# Shaping a minibinder against a DUF883 protein

The target was a DUF883 domain-containing protein from Gemmatimonadota, and the sequence used may represent one domain of it. Its binding site was a helical surface running from a leucine-rich stretch, through an alanine-rich middle, to a mixture of charged and nonpolar side chains.

Target sequence: MTMALLDRLKQELDRAGKAAQDAFDDGKTRLEAFRTRQLADKAAQALGYAVYRSKKSGGDLDAATYDRLRATLETHDTEAARLEAEIELRRQQAAASRGSPSTSAGGSAGSASDTYPNSPS

Starting minibinder, 68 residues: MKHNLRKLKELAEKTGNESIKLLYEIGSGFLSIYEEVYDPGDRRYFDEKKEETERSFRRVIRLIEELL

This is the structural model for those sequences.
């Protein structure tokens, strides 16, 4: 009687701890991804403005400046993409834990807009 | 969620149980992060995670209170 409650408590503590840790790790990764995507967006803006100003002045953006701005953008975009992929992996793992594989009816059509999405998700 | 975290903290102090204390600490960390999420798409996902976590916390709290 009391032993059954203690066993149930140990199980629920472990389950709650794993769920809470999972939620914390997910949240940390999502905040980091959001901040990194902001850095990539800022780098893209800097590159865009540099190109625009050079063209407006009747010239082209000098190659060394372009390479520097591109490299900064690439660094942040690559890291943001890595974090966003980790978020998607965790989402898939969570869905597999909640749902039986037999409940998926073959992939939902994910043909939402395929245009280059600028809204973070 | 804050309500259940306060209960967990009280129960951890009353029982001296390190597992309950750890659960409180992890839950507090999650809530802190949840409050900083700005992206509307992420908000729905985190609302689901918050509800799952809260259900687990309520089950734990109920069991501890039955043992006391």

The binder met this surface with its second and third helices. Each candidate was made from the working design, the best variant so far, and compared with it. All structures and effects on binding were computed, and none was tested experimentally.

## Along the paired helices

What I33V/L63A produced was weaker predicted binding. Binder I33, on helix 2, had rested against target F24, G27, K28 and L31, while L63, on helix 3, had met target R8, L9 and E12. Both substitutions removed nonpolar surface, but the candidate could not be placed reliably on the target, and their effects could not be separated.

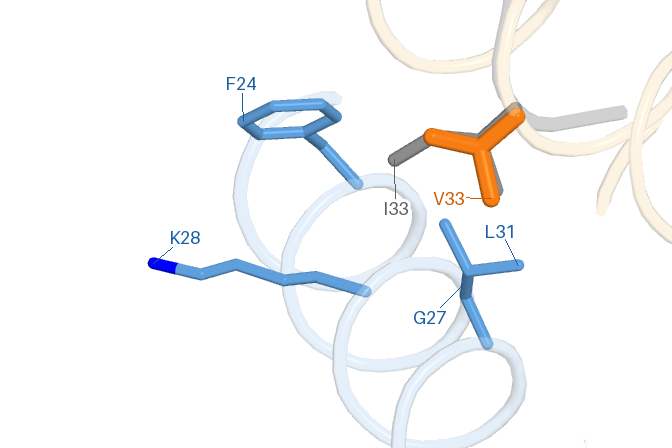
I33V beside target F24, G27, K28 and L31, with the old side chain in gray, the new one in orange and target residues in blue. Only one of the repeated predictions is pictured each time, with dashes for its possible hydrogen bonds; the description keeps to bonds found in a majority of the models.

Introducing I20M decreased the binder's predicted affinity. On helix 2, I20 had touched target L13, and no dependable arrangement emerged with methionine. A compact, branched side chain may suit that leucine better than a longer, flexible one.

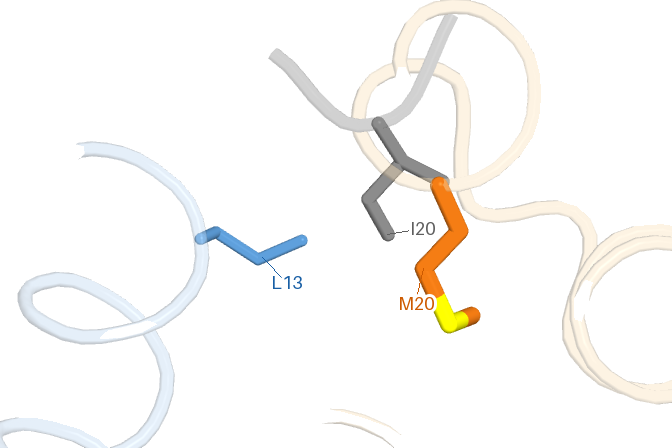
I20M beside target L13.

Once T53W was introduced, the modeled interaction weakened greatly. Binder T53, on helix 3, had sat against target A20. The new complex was uncertain, but helices approach closely over alanines, and tryptophan's double ring was probably too large for the space.

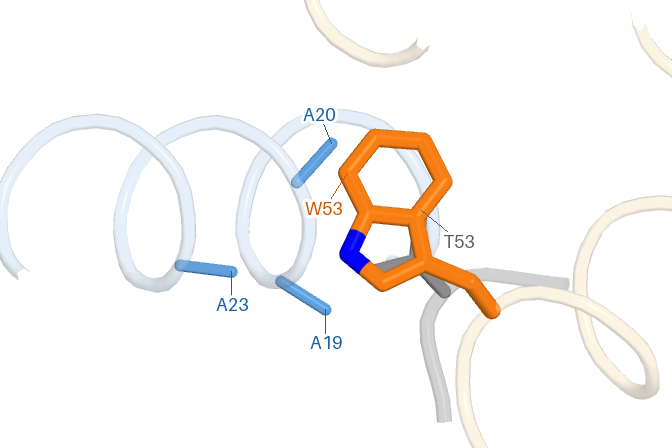
T53W with target A19, A20 and A23.

As far as predicted binding went, V60M was highly detrimental. Binder V60 had nestled against target E12 and L13 from helix 3. Methionine's contacts could not be established, although its extra length may have crowded a spot suited to a short side chain.

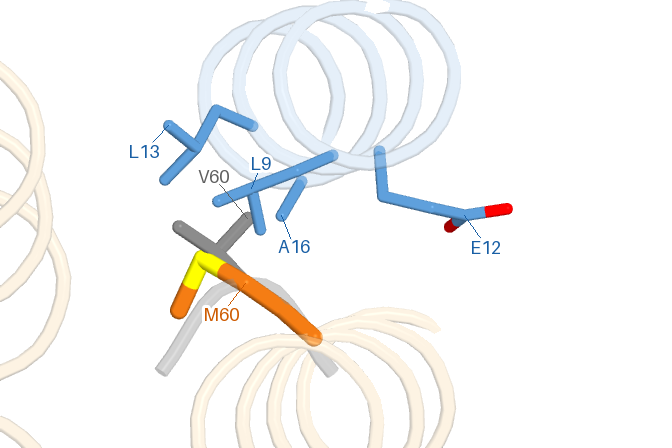
V60M with target L9, E12, L13 and A16.

## The outer face and ends of helix 3

R55N produced essentially unaltered predicted binding and was not kept. Neither arginine nor asparagine held a lasting contact with the target, which may explain why removing the charge mattered little. Elsewhere, binder F30 lost contact with target F24 at no apparent cost.

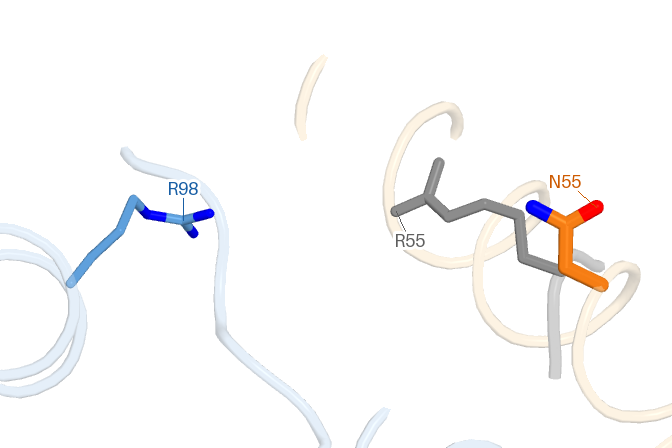
R55N with target R98.

Introducing L67R lowered the computed affinity. Near the binder's C-terminus, L67 had joined a nonpolar cluster with target L5, L6 and L9. The candidate had no trustworthy placement, plausibly because leucines offer nothing to compensate for taking a charged group out of water.

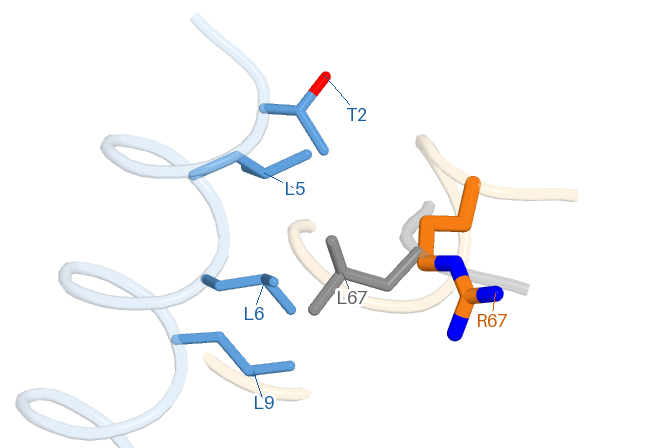
L67R with target T2, L5, L6 and L9.

With P40E in place, the modeled interaction persisted about as before, and the working design kept its proline. Neither residue engaged the target consistently from the beginning of helix 3, so the added negative charge apparently found no partner.

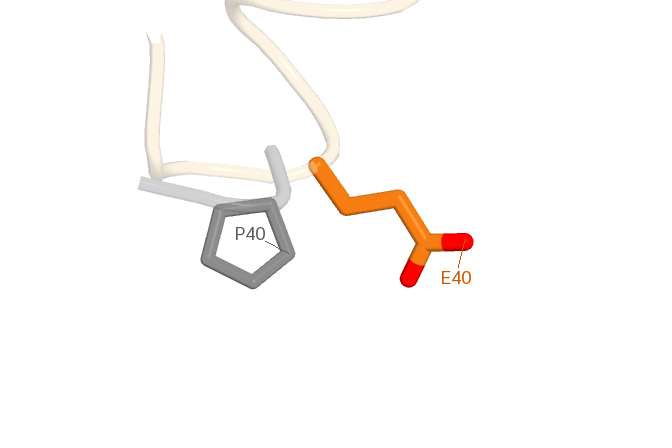
P40E, with no target residue near enough to be drawn.

## Across the middle of the site

For predicted binding, I26T/V60M was highly detrimental. Binder I26 had covered target A20 and Q21, and V60 had met target E12 and L13. Threonine made position 26 smaller and more polar, but no reliable complex showed the consequences. Because V60M alone had also fared very poorly, this pair said little about I26T.

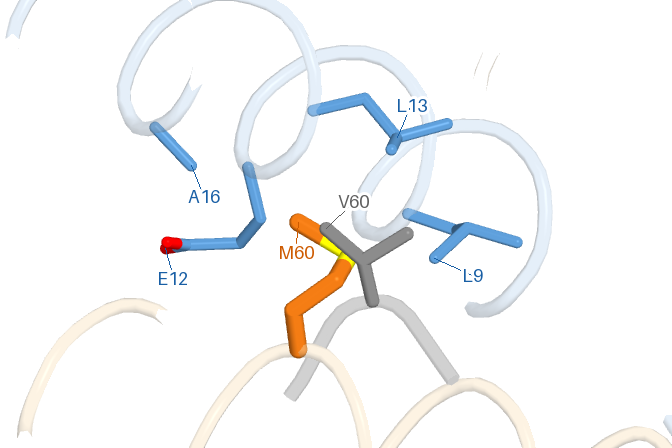
V60M, from the I26T/V60M pair, with target L9, E12, L13 and A16.

What G29T produced was much weaker predicted binding. Binder G29, on helix 2, had only grazed target F24, and threonine's contacts remained unresolved. Glycine may have left room for the target's aromatic ring, illustrating how a position with little contact can still be sensitive to added bulk.

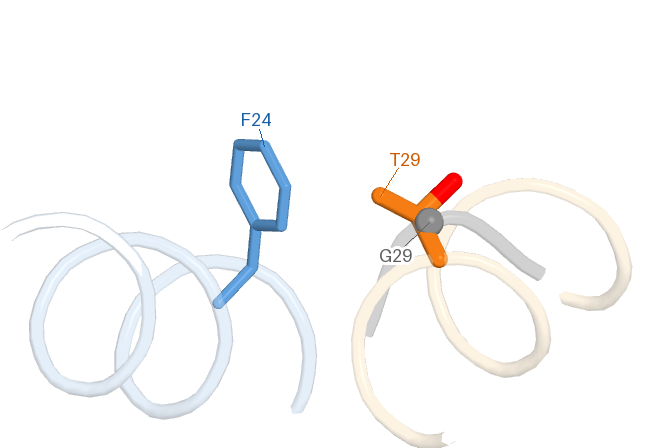
G29T beside target F24.

Introducing Y45W increased the predicted affinity, and this candidate became the working design. On helix 3, Y45 had hydrogen-bonded to target D26 and leaned on D26, R30 and R91. Tryptophan gave up the hydrogen bond and R91, stayed against D26 and R30, and reached target G27. Its broader ring may have better covered the shallow surface at that glycine.

The predicted gain came despite losses elsewhere: binder K49's salt bridge with target D26, and the packing of binder T53 and R59 against target A20 and E12, respectively.

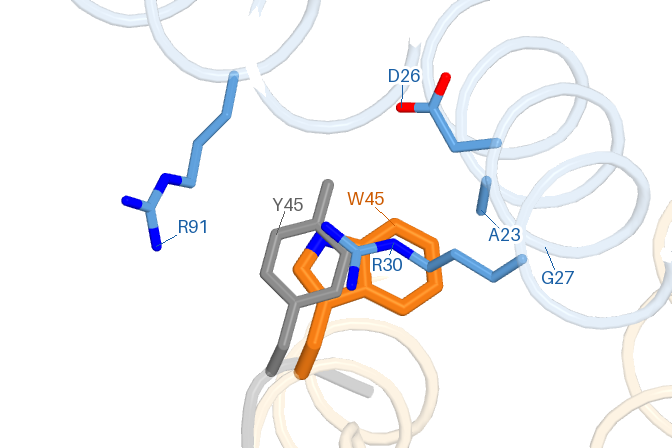
Y45W with target A23, D26, G27, R30 and R91.

Once F30A was introduced, the modeled interaction weakened. In the working design, F30 on helix 2 touched target A23. Alanine touched both A23 and F24, and binder Y34 gained packing and a backbone hydrogen bond at target A23. However, binder W45 and F46 lost target G27, and binder L67 lost target L6. Removing the ring may have shifted how the whole binder sat.

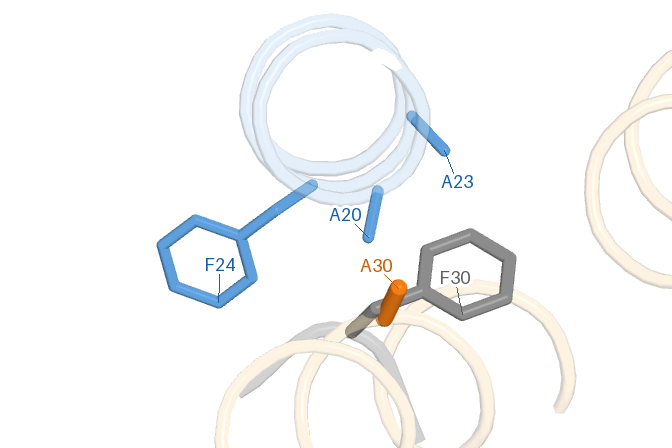
F30A with target A20, A23 and F24.

## The leucine-rich end

As far as computed binding went, L63M was detrimental. Methionine reached the same target residues as leucine, R8, L9 and E12, but nearby binder L67 lost its contact with target L6. Leucine's branched shape may have supported this end of the interface better than a flexible chain of similar size.

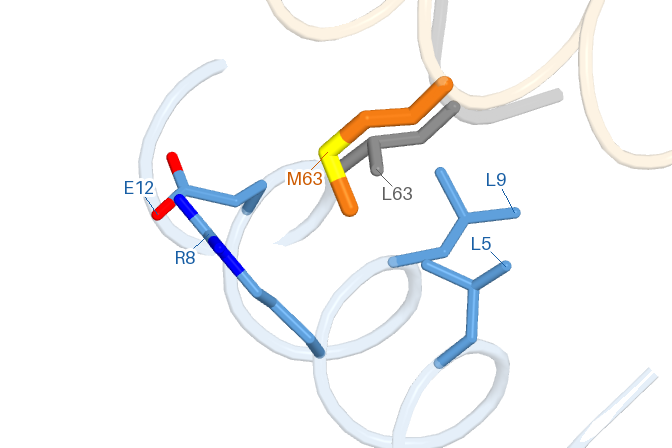
L63M with target L5, R8, L9 and E12.

## The alanine-rich center

G29I/K49I produced far weaker predicted binding. Binder G29 had brushed target F24, while K49, on helix 3, had rested against target A23. The candidate yielded no credible bound arrangement. Crowding at position 29 would agree with G29T, although replacing the lysine could also have contributed.

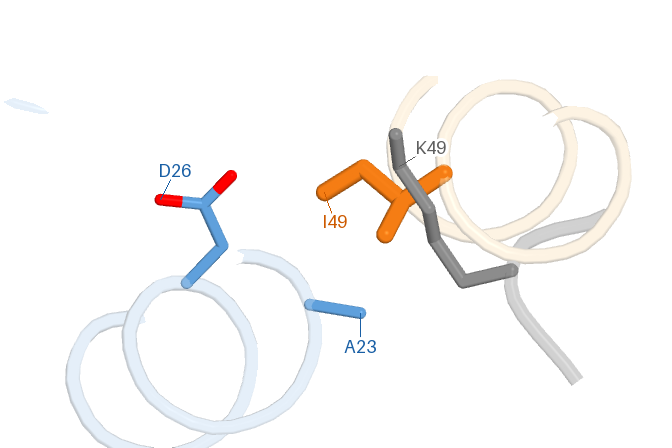
K49I with target A23 and D26.

Introducing T53L greatly increased the predicted affinity, and it joined Y45W in the working design. Threonine had been only skimming target A20 and A23, whereas leucine settled against A19 and A20. Alanine methyl groups suit a nonpolar partner, and leucine seemed long enough to reach them without the bulk of tryptophan. Binder I20 lost contact with target L13 in the process.

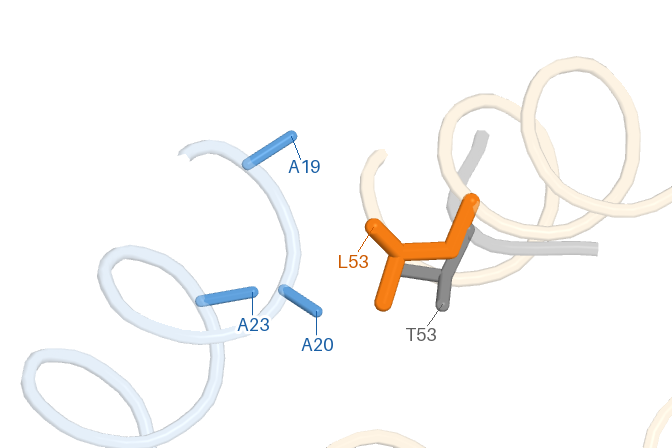
T53L with target A19, A20 and A23.

Once F30V was introduced, the computed interaction weakened. Valine kept phenylalanine's contact with target A23 and added F24. Binder I20 regained target L13, but binder S19 and L23 lost it, and binder I33 lost target L31. As with alanine, a smaller residue here appeared to gain local contact while disturbing more distant packing.

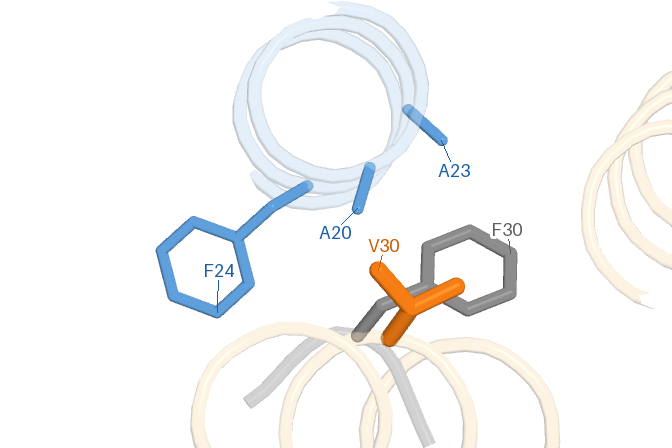
F30V with target A20, A23 and F24.

For predicted binding, F30L/L53F was severely detrimental. Binder F30 had met target A23, and L53 had met target A19 and A20, but exchanging their side chains left the complex uncertain. Both shrinking position 30 and placing an aromatic ring at 53 had fared poorly before, so either could have been responsible.

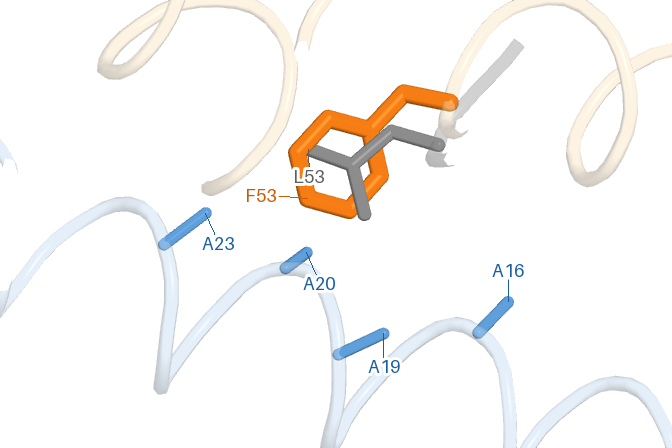
L53F with target A16, A19, A20 and A23.

What I26V produced was nearly unaltered predicted binding, so I26 stayed. Valine preserved the contacts with target A20 and Q21 and added F24, while binder I20 again touched target L13. Either branched, nonpolar side chain seemed adequate here, and the added contacts brought no clear advantage.

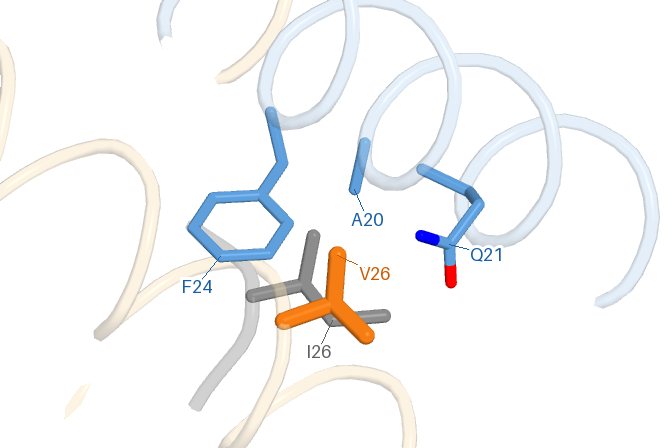
I26V with target A20, Q21 and F24.

Introducing L53P sharply decreased the expected affinity. Like leucine, proline touched target A19 and A20. Binder F30 gained target F24, and binder K49 recovered its salt bridge with target D26. Farther out, however, binder S19 and L23 lost target L13, and binder E36 lost target L31. Proline lacks the backbone hydrogen needed for regular helical bonding, so it probably distorted helix 3.

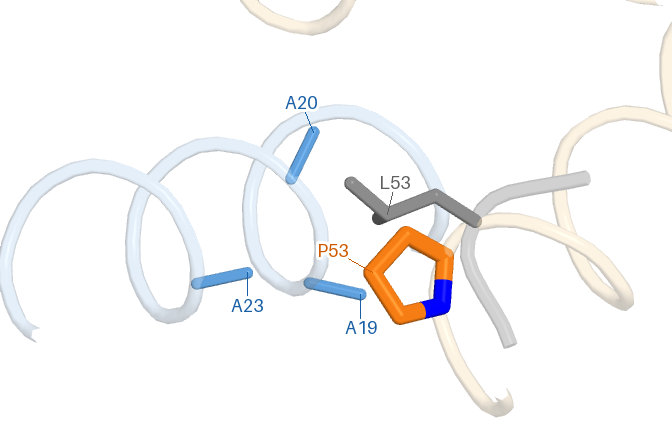
L53P with target A19, A20 and A23.

## Helix 2 and its adjoining loop

Once I33N/Y38E was introduced, the modeled interaction strengthened, and both substitutions were kept. Binder I33 had contacted target F24, G27, K28 and L31, of which asparagine retained only L31. In the loop, Y38 had made no consistent contact, whereas glutamate lay against target F34, perhaps through the nonpolar part of its side chain. Binder F46 traded target R30 for L31, and binder F57 gained target A20. The pair may have reseated this end of the binder, but neither substitution was tried alone.

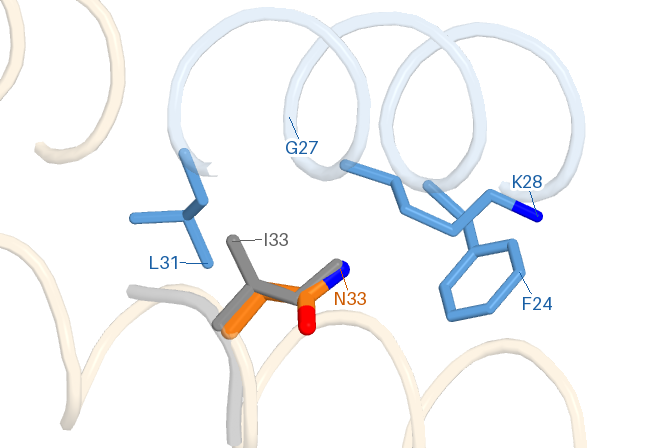
I33N with target F24, G27, K28 and L31.

## The interface as a whole

The best design overall carried I33N/Y38E/Y45W/T53L and was predicted to bind far better than the starting design.

Final sequence: MKHNLRKLKELAEKTGNESIKLLYEIGSGFLSNYEEVEDPGDRRWFDEKKEELERSFRRVIRLIEELL

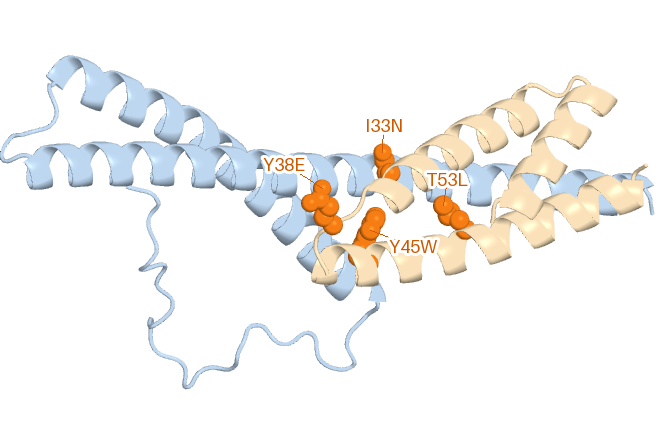
The final complex, with the target in pale blue, the binder in pale orange and side chains that differ from the start as orange spheres.

The predictions favored a closely fitted nonpolar face along the target's helical site. At the leucine-rich end, this meant branched side chains at binder V60, L63, I64 and L67. Over the central alanines, they favored leucine at binder position 53, phenylalanine at 30, isoleucine or valine at 26, and glycine at 29. Near target G27 and R30, they preferred a broad tryptophan ring at binder position 45. Binder N33 and E38 were favored as a pair, facing target L31 and F34. Salt bridges bordered the final interface, linking binder E36, D42 and R59 to target R35, R30 and E12, respectively, although those binder positions were never varied.

The predictions argued against methionine at binder positions 20, 60 and 63, arginine at 67, added bulk at 29, and small side chains at 30. At position 53, they favored enough nonpolar reach to meet the target's alanines, while disfavoring both a bulky tryptophan and a helix-disrupting proline.